Researcher: The starting design is a 75-residue minibinder: NFFEILEKIARKLSLEELRKLRKIVLKIIRKIREKIRKNSDGGSDDSDDDRKIETKLLRILAIVSRVIKEKRREE

Its target is a cyclase: MIDLTVPMGKELPSFPGYPGFEYEQWGGHNEGGGALMHYYSANTHQGTHIDAPYHFIPGGRTVDELTFEELVGPTKVVDLREFKGKSITAEILDDHESAIEKKDKVIMVTGDVDANFFTGNFFKEASDITLDAAEWLIEREVELIVNDFLTEAVPGEPDRPVHKALLGADIPVVEYICNIEQIVGYESIWIGCFPMLIKGFEGTPTRVVARPL

Predicted structure:
Amino acid sequence: MIDLTVPMGKELPSFPGYPGFEYEQWGGHNEGGGALMHYYSANTHQGTHIDAPYHFIPGGRTVDELTFEELVGPTKVVDLREFKGKSITAEILDDHESAIEKKDKVIMVTGDVDANFFTGNFFKEASDITLDAAEWLIEREVELIVNDFLTEAVPGEPDRPVHKALLGADIPVVEYICNIEQIVGYESIWIGCFPMLIKGFEGTPTRVVARPL
Amino acid sequence: NFFEILEKIARKLSLEELRKLRKIVLKIIRKIREKIRKNSDGGSDDSDDDRKIETKLLRILAIVSRVIKEKRREE
Repeated sequence: MIDLTVPMGKELPSFPGYPGFEYEQWGGHNEGGGALMHYYSANTHQGTHIDAPYHFIPGGRTVDELTFEELVGPTKVVDLREFKGKSITAEILDDHESAIEKKDKVIMVTGDVDANFFTGNFFKEASDITLDAAEWLIEREVELIVNDFLTEAVPGEPDRPVHKALLGADIPVVEYICNIEQIVGYESIWIGCFPMLIKGFEGTPTRVVARPL
Repeated sequence: NFFEILEKIARKLSLEELRKLRKIVLKIIRKIREKIRKNSDGGSDDSDDDRKIETKLLRILAIVSRVIKEKRREE
């Protein structure tokens, strides 16, 4: 079992302008209560997380309405490491994995998280996809997208057209996975994406794991 | 309850019809976005109306896309 999830800690970066991951201790082992607990807060799209359609689409599905059929199972691996830091176009996708079929889950990886997530350069330098690439994926009726780069550039279009297109097409997007060197050798792999089950939410931190088929 | 009625209508369409409809809705959304971008420098009230139209089109897209998923699963 390969863990593709970024650990949450004090150093966890946030999308520019978003509130960070914070916590405070509530009780302790030797402090009269005996139970160690914490309160924590995080934005719903921090670290390895899922975007449900509701993130941009009024009336779209929420995290608790996503199904295991779309979050778990055989998934095609698209190795895009030669394009790290570049926009991923429809032409690039067509050249690399034109055999994506209806209902496919797709992992697209550039190595951007592993290289830069904690350096301060990720949000400036990571790859994104273009709108025509998003439409390429929609036409193929991809069921789930998982990536380790920015789905949409920062700074970019203020209206977020790539997110709106994908989430409008009812495709959940799992963002900011890591440890991708352990999966790039596979054409397909089993993935499991396990968001926190928070009713009515548009996204949550999400544990992502993989194994050989 | 326009979106509930739309969903019922969409469920009566074939997969081929739904896929054509989704493509049309995506094209209309792209055109509305281009109009919003062109008018954004003016600060016009028309651009607020266009954003409301875009939002409704995105909801239509989501309904059509969900119905496509459900019908595909039944096959």

How does the binder sit?

Modeller: Both the structures and the binding changes here are computed, not measured. The binder's second helix lays arginines along the target's acidic Glu135, Glu141, Glu157 and Asp159, with a leucine against target Ile138. Its third helix runs past target Ile57 and Pro58 and the stretch from Lys164 to Asp170.

Researcher: What happens on changing binder arginine 19 to tyrosine?

Modeller: Arg19, on the second helix, forms a salt bridge with target Glu141 and rests against the like-charged target Lys102. The calculation strongly disfavors the replacement. Tyrosine still touches Glu141 and hydrogen bonds to it, but binder Arg22 loses its packing and binder Lys23 its bridge to target Glu139. Those losses, with the missing charge, probably outweigh any relief from repulsion.

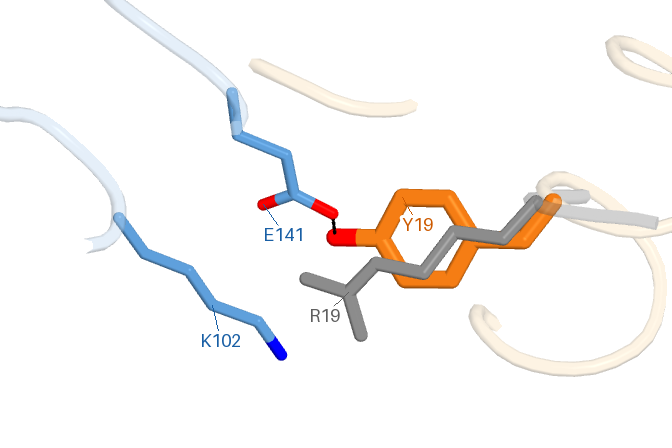
Arginine 19 to tyrosine beside target Lys102 and Glu141, with the old side chain gray, the new one orange and target residues blue. The close-ups each come from a single predicted structure, whose polar contacts are dashed; the description keeps to bonds found in a majority of the models.

Researcher: And binder arginine 22 to leucine?

Modeller: One turn along, Arg22 lies against target Ile138 and Glu141, pairing with the latter's charge. Leucine is predicted to be very harmful. It only grazes Ile138, and binder Arg33 loses its bridge to target Asp159. Leucine seems to supply neither the charge nor the packing that arginine does.

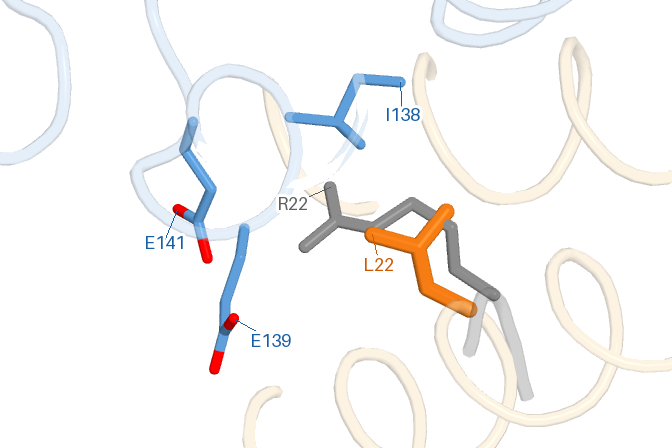
Arginine 22 to leucine, with target Ile138, Glu139 and Glu141.

Researcher: What about binder arginine 33 to histidine?

Modeller: Further down that helix, Arg33 bridges to target Glu157 and Asp159 and touches Pro161. This candidate is favored by the calculation and becomes the running best. Histidine hydrogen bonds to Glu157 and nestles against Asp159 and Pro161. Binder Arg51 now pairs with Asp159, and binder Glu54 settles against target Lys164. A more compact residue may fit better here while letting its neighbours engage.

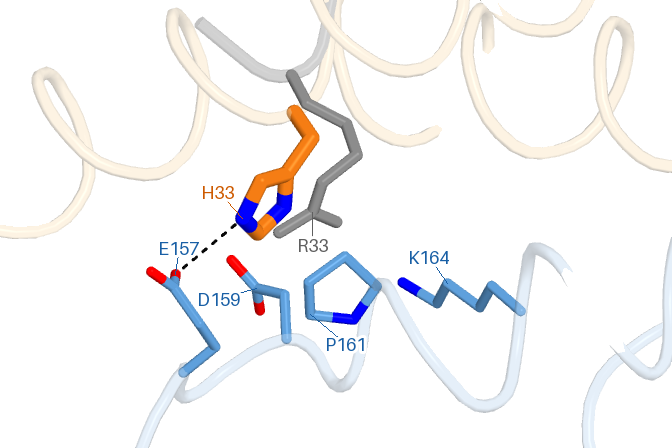
Arginine 33 to histidine among target Glu157, Asp159, Pro161 and Lys164.

Researcher: With His33 carried forward, how does binder arginine 59 to glutamine fare?

Modeller: Arg59, on the third helix, leans on target Pro58. Predicted affinity stays about the same, so arginine remains. Glutamine touches the proline too, suggesting that this contact needs no charge.

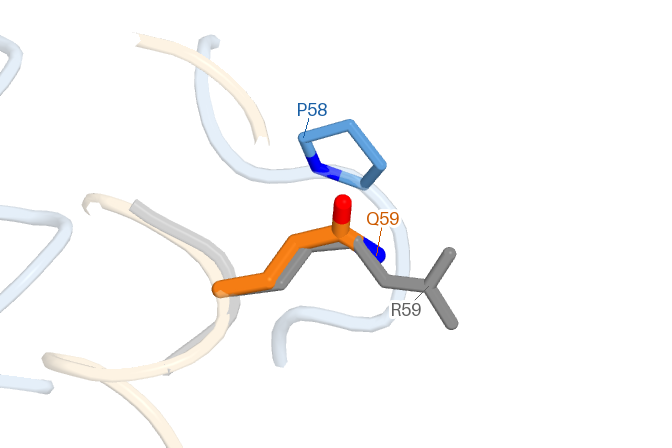
Arginine 59 to glutamine next to target Pro58.

Researcher: And binder glutamate 74 to alanine?

Modeller: Glu74 sits at the end of the third helix, with no lasting contact to the target. The replacement is predicted to be harmless, and is not adopted. Alanine makes no stable contact either, which probably explains the indifference.

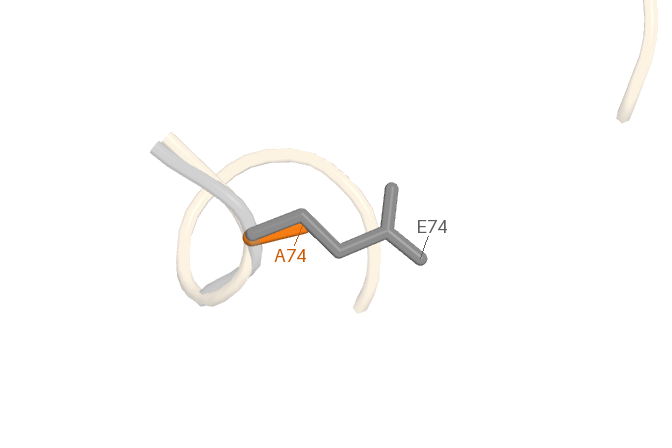
Glutamate 74 to alanine, with no target residue near enough to draw.

Researcher: What does binder glutamate 54 to glutamine do?

Modeller: Glu54, on the third helix, lies against target Lys164 in a salt bridge. The calculation has no real preference, and the running best stands. Glutamine hydrogen bonds to target Lys164 and Asp159, and binder His33 gains a bond to Asp159. These plausibly compensate for the lost charge pair.

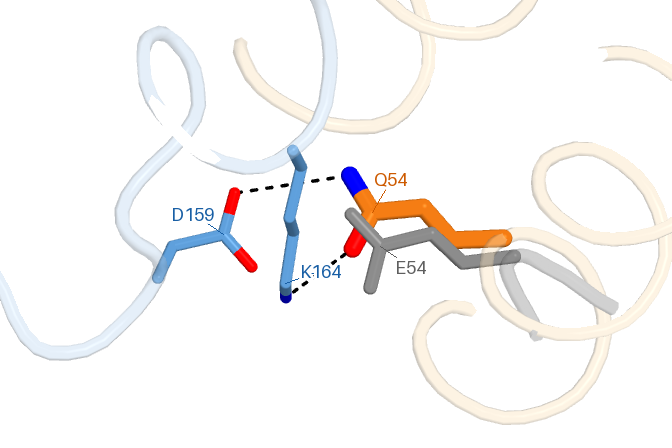
Glutamate 54 to glutamine near target Asp159 and Lys164.

Researcher: How about binder leucine 26 to asparagine?

Modeller: Leu26 is the second-helix leucine resting on target Ile138. The replacement is expected to reduce affinity sharply. Asparagine finds no consistent partner, binder Ala62 loses its backbone hydrogen bond to target Gly168, and binder Lys69 stops packing against target Asp170. A polar amide suits isoleucine poorly, and losing this hydrophobic contact may unsettle the neighbouring helix.

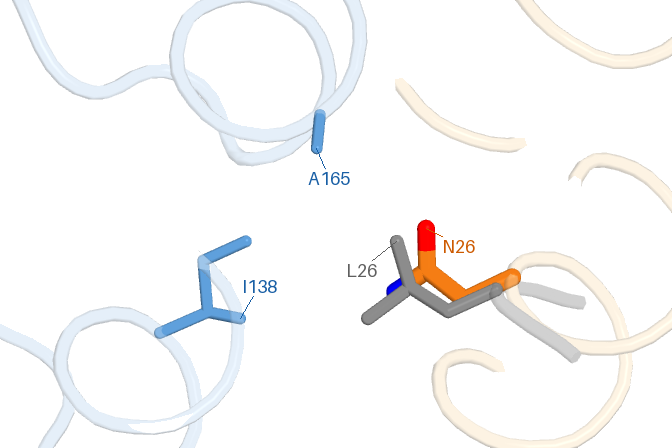
Leucine 26 to asparagine, with target Ile138 and Ala165.

Researcher: And binder arginine 66 to isoleucine?

Modeller: Arg66 reaches from the third helix to hydrogen bond with the backbone of target Gly59. The change is predicted to be neutral, so Arg66 stays. Isoleucine lies against target Asp170 instead, apparently an even trade.

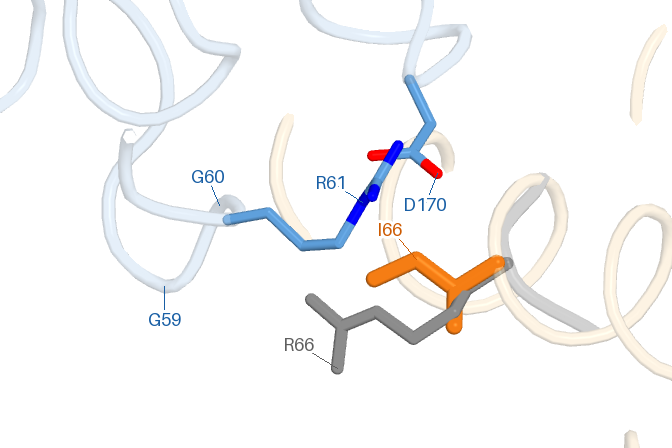
Arginine 66 to isoleucine beside target Gly59, Gly60, Arg61 and Asp170.

Researcher: What comes of binder arginine 22 to phenylalanine?

Modeller: In the running best, Arg22 still touches target Ile138 and bridges to Glu141. Phenylalanine is heavily disfavored by the calculation. Its ring meets target Ile138, Gly168 and Ala169, and some packing appears elsewhere, but binder Leu26 comes off Ile138 and binder His33 loses its bond to target Glu157. The new hydrophobic contacts seem unable to repay the lost salt bridge and the disturbance.

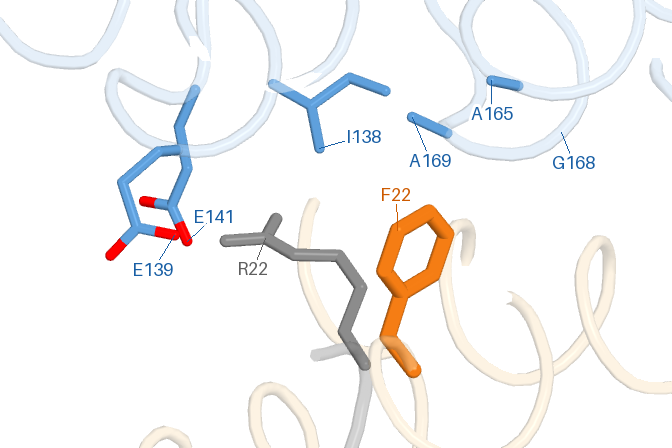
Arginine 22 to phenylalanine, with target Ile138, Glu141, Gly168 and Ala169.

Researcher: And binder histidine 33 to methionine?

Modeller: His33 hydrogen bonds to target Glu157 and touches Asp159 and Pro161. Methionine is expected to leave affinity about where it is, and histidine is kept. The new side chain lies against target Pro161 and Lys164, with no bond to Glu157. Histidine's advantage over arginine may therefore come from placing a smaller, largely uncharged residue by the proline, as methionine also does.

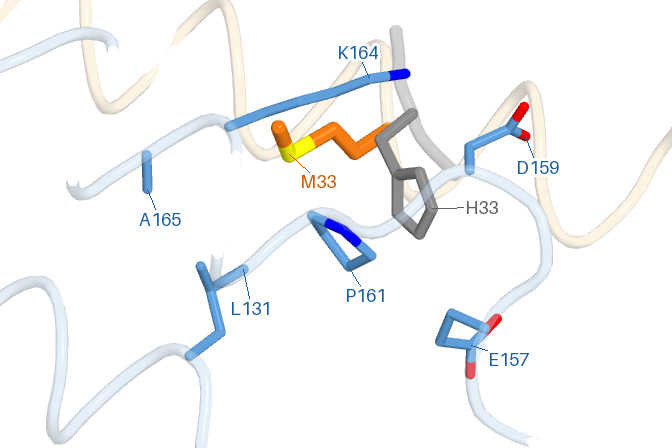
Histidine 33 to methionine among target Glu157, Asp159, Pro161 and Lys164.

Researcher: What about binder arginine 22 to tyrosine?

Modeller: The arginine again starts against target Ile138 and paired with Glu141. A large drop in affinity is predicted. Tyrosine touches target Ile138 and Ala169 and hydrogen bonds to the Ala165 backbone, while binder Leu26 loses Ile138 and binder Ala62 its bond to target Gly168. Leucine, phenylalanine and tyrosine all give up the Glu141 salt bridge, making that the likeliest shared cause.

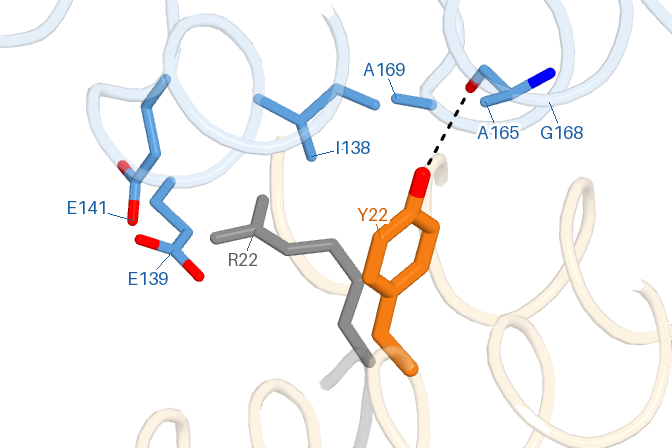
Arginine 22 to tyrosine, with target Ile138, Glu141, Ala165 and Ala169.

Researcher: How does binder alanine 62 to asparagine fare?

Modeller: Ala62, on the third helix, holds target Gly168 through a hydrogen bond between their backbones. The replacement is expected to enhance affinity, and joins His33 in the running best. Asparagine keeps that bond, bonds to the Gly168 backbone through its side chain as well, and touches target Ile57. Binder Leu61 also reaches target Ala169. The amide probably uses space and a backbone partner that alanine's methyl cannot, outweighing the approach of binder Arg66 to the like-charged target Arg61.

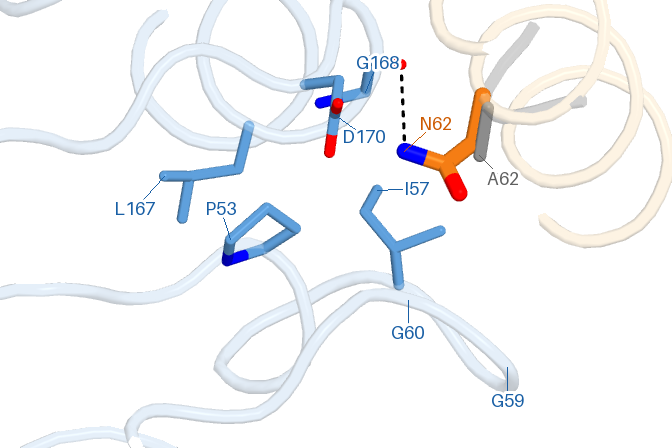
Alanine 62 to asparagine near target Ile57, Leu167, Gly168 and Asp170.

Researcher: On that background, what does binder glutamate 75 to glutamine do?

Modeller: Glu75 is the binder's terminal residue and has no regular partner on the target. The calculation is indifferent, so glutamate stays. Glutamine is equally unengaged, and the charge here probably matters little.

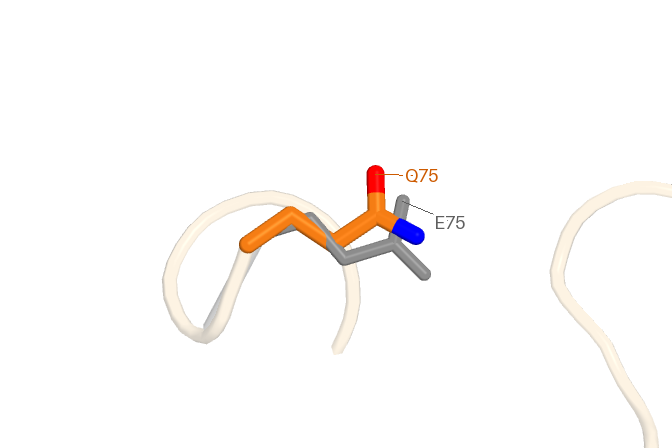
Glutamate 75 to glutamine, with no target residue near enough to draw.

Researcher: And binder arginine 59 to glutamine, now alongside Asn62?

Modeller: Arg59 still rests on target Pro58. Again the replacement is predicted to be harmless, and it is not carried forward. Glutamine keeps the contact and adds a hydrogen bond to the proline's backbone. The contacts don't explain why that brings no gain.

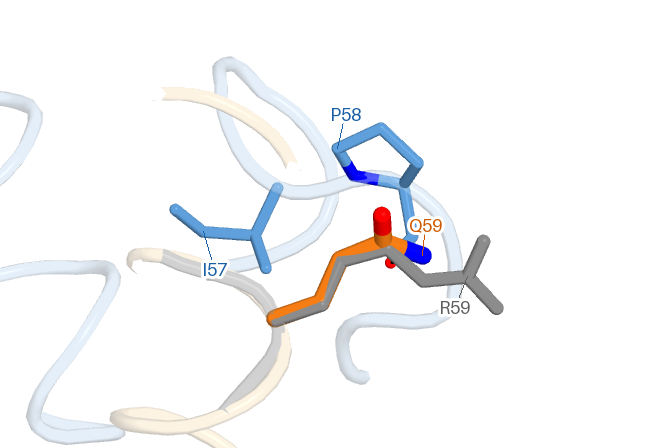
Arginine 59 to glutamine beside target Ile57 and Pro58.

Researcher: What about binder glutamate 54 to glutamine in this setting?

Modeller: Glu54 retains its packing and salt bridge with target Lys164. The candidate is neither favored nor disfavored by the calculation, leaving the running best in place. Glutamine again hydrogen bonds to target Asp159 and Lys164, so either polar arrangement appears to serve.

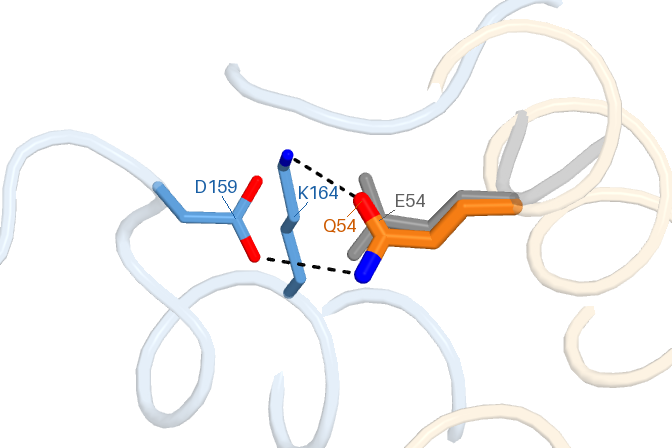
Glutamate 54 to glutamine, with target Asp159 and Lys164.

Researcher: Which design comes out best overall?

Modeller: The one combining arginine 33 to histidine with alanine 62 to asparagine. The calculation strongly favors it over the start, and its interface is predicted with confidence. Its sequence is: NFFEILEKIARKLSLEELRKLRKIVLKIIRKIHEKIRKNSDGGSDDSDDDRKIETKLLRILNIVSRVIKEKRREE

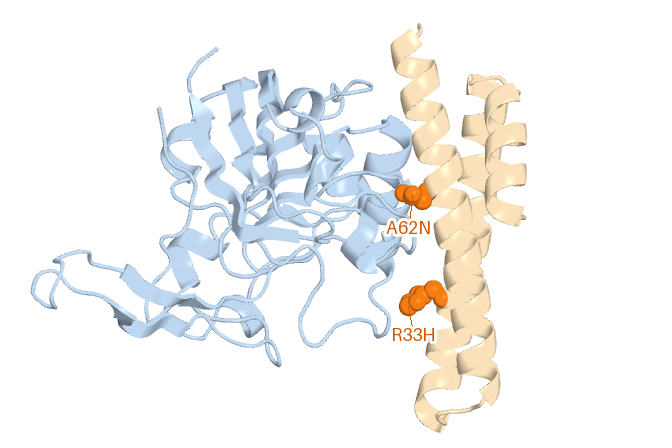
The final complex, with the target pale blue, the binder pale orange and the changed side chains, His33 and Asn62, as orange spheres.

Researcher: So what does this target want from a binder?

Modeller: The predictions favor arginines at binder positions 19 and 22, paired with target Glu141, and a hydrophobic leucine at 26 against target Ile138. At binder position 33 they prefer histidine or methionine to arginine beside target Pro161. At 62 they favor asparagine, which reaches target Ile57 and the Gly168 backbone.

Binder positions 54 and 59 tolerate glutamine, 66 tolerates isoleucine, and the terminal glutamates seem to matter little. Binder Arg30, Arg37, Arg51, Lys69 and Arg72 also pair with target acids in the model, though no candidate tests their worth. What the predictions argue against is making position 26 polar, or trading the charge at 19 or 22 for a hydrophobic or aromatic side chain, even one that makes new contacts.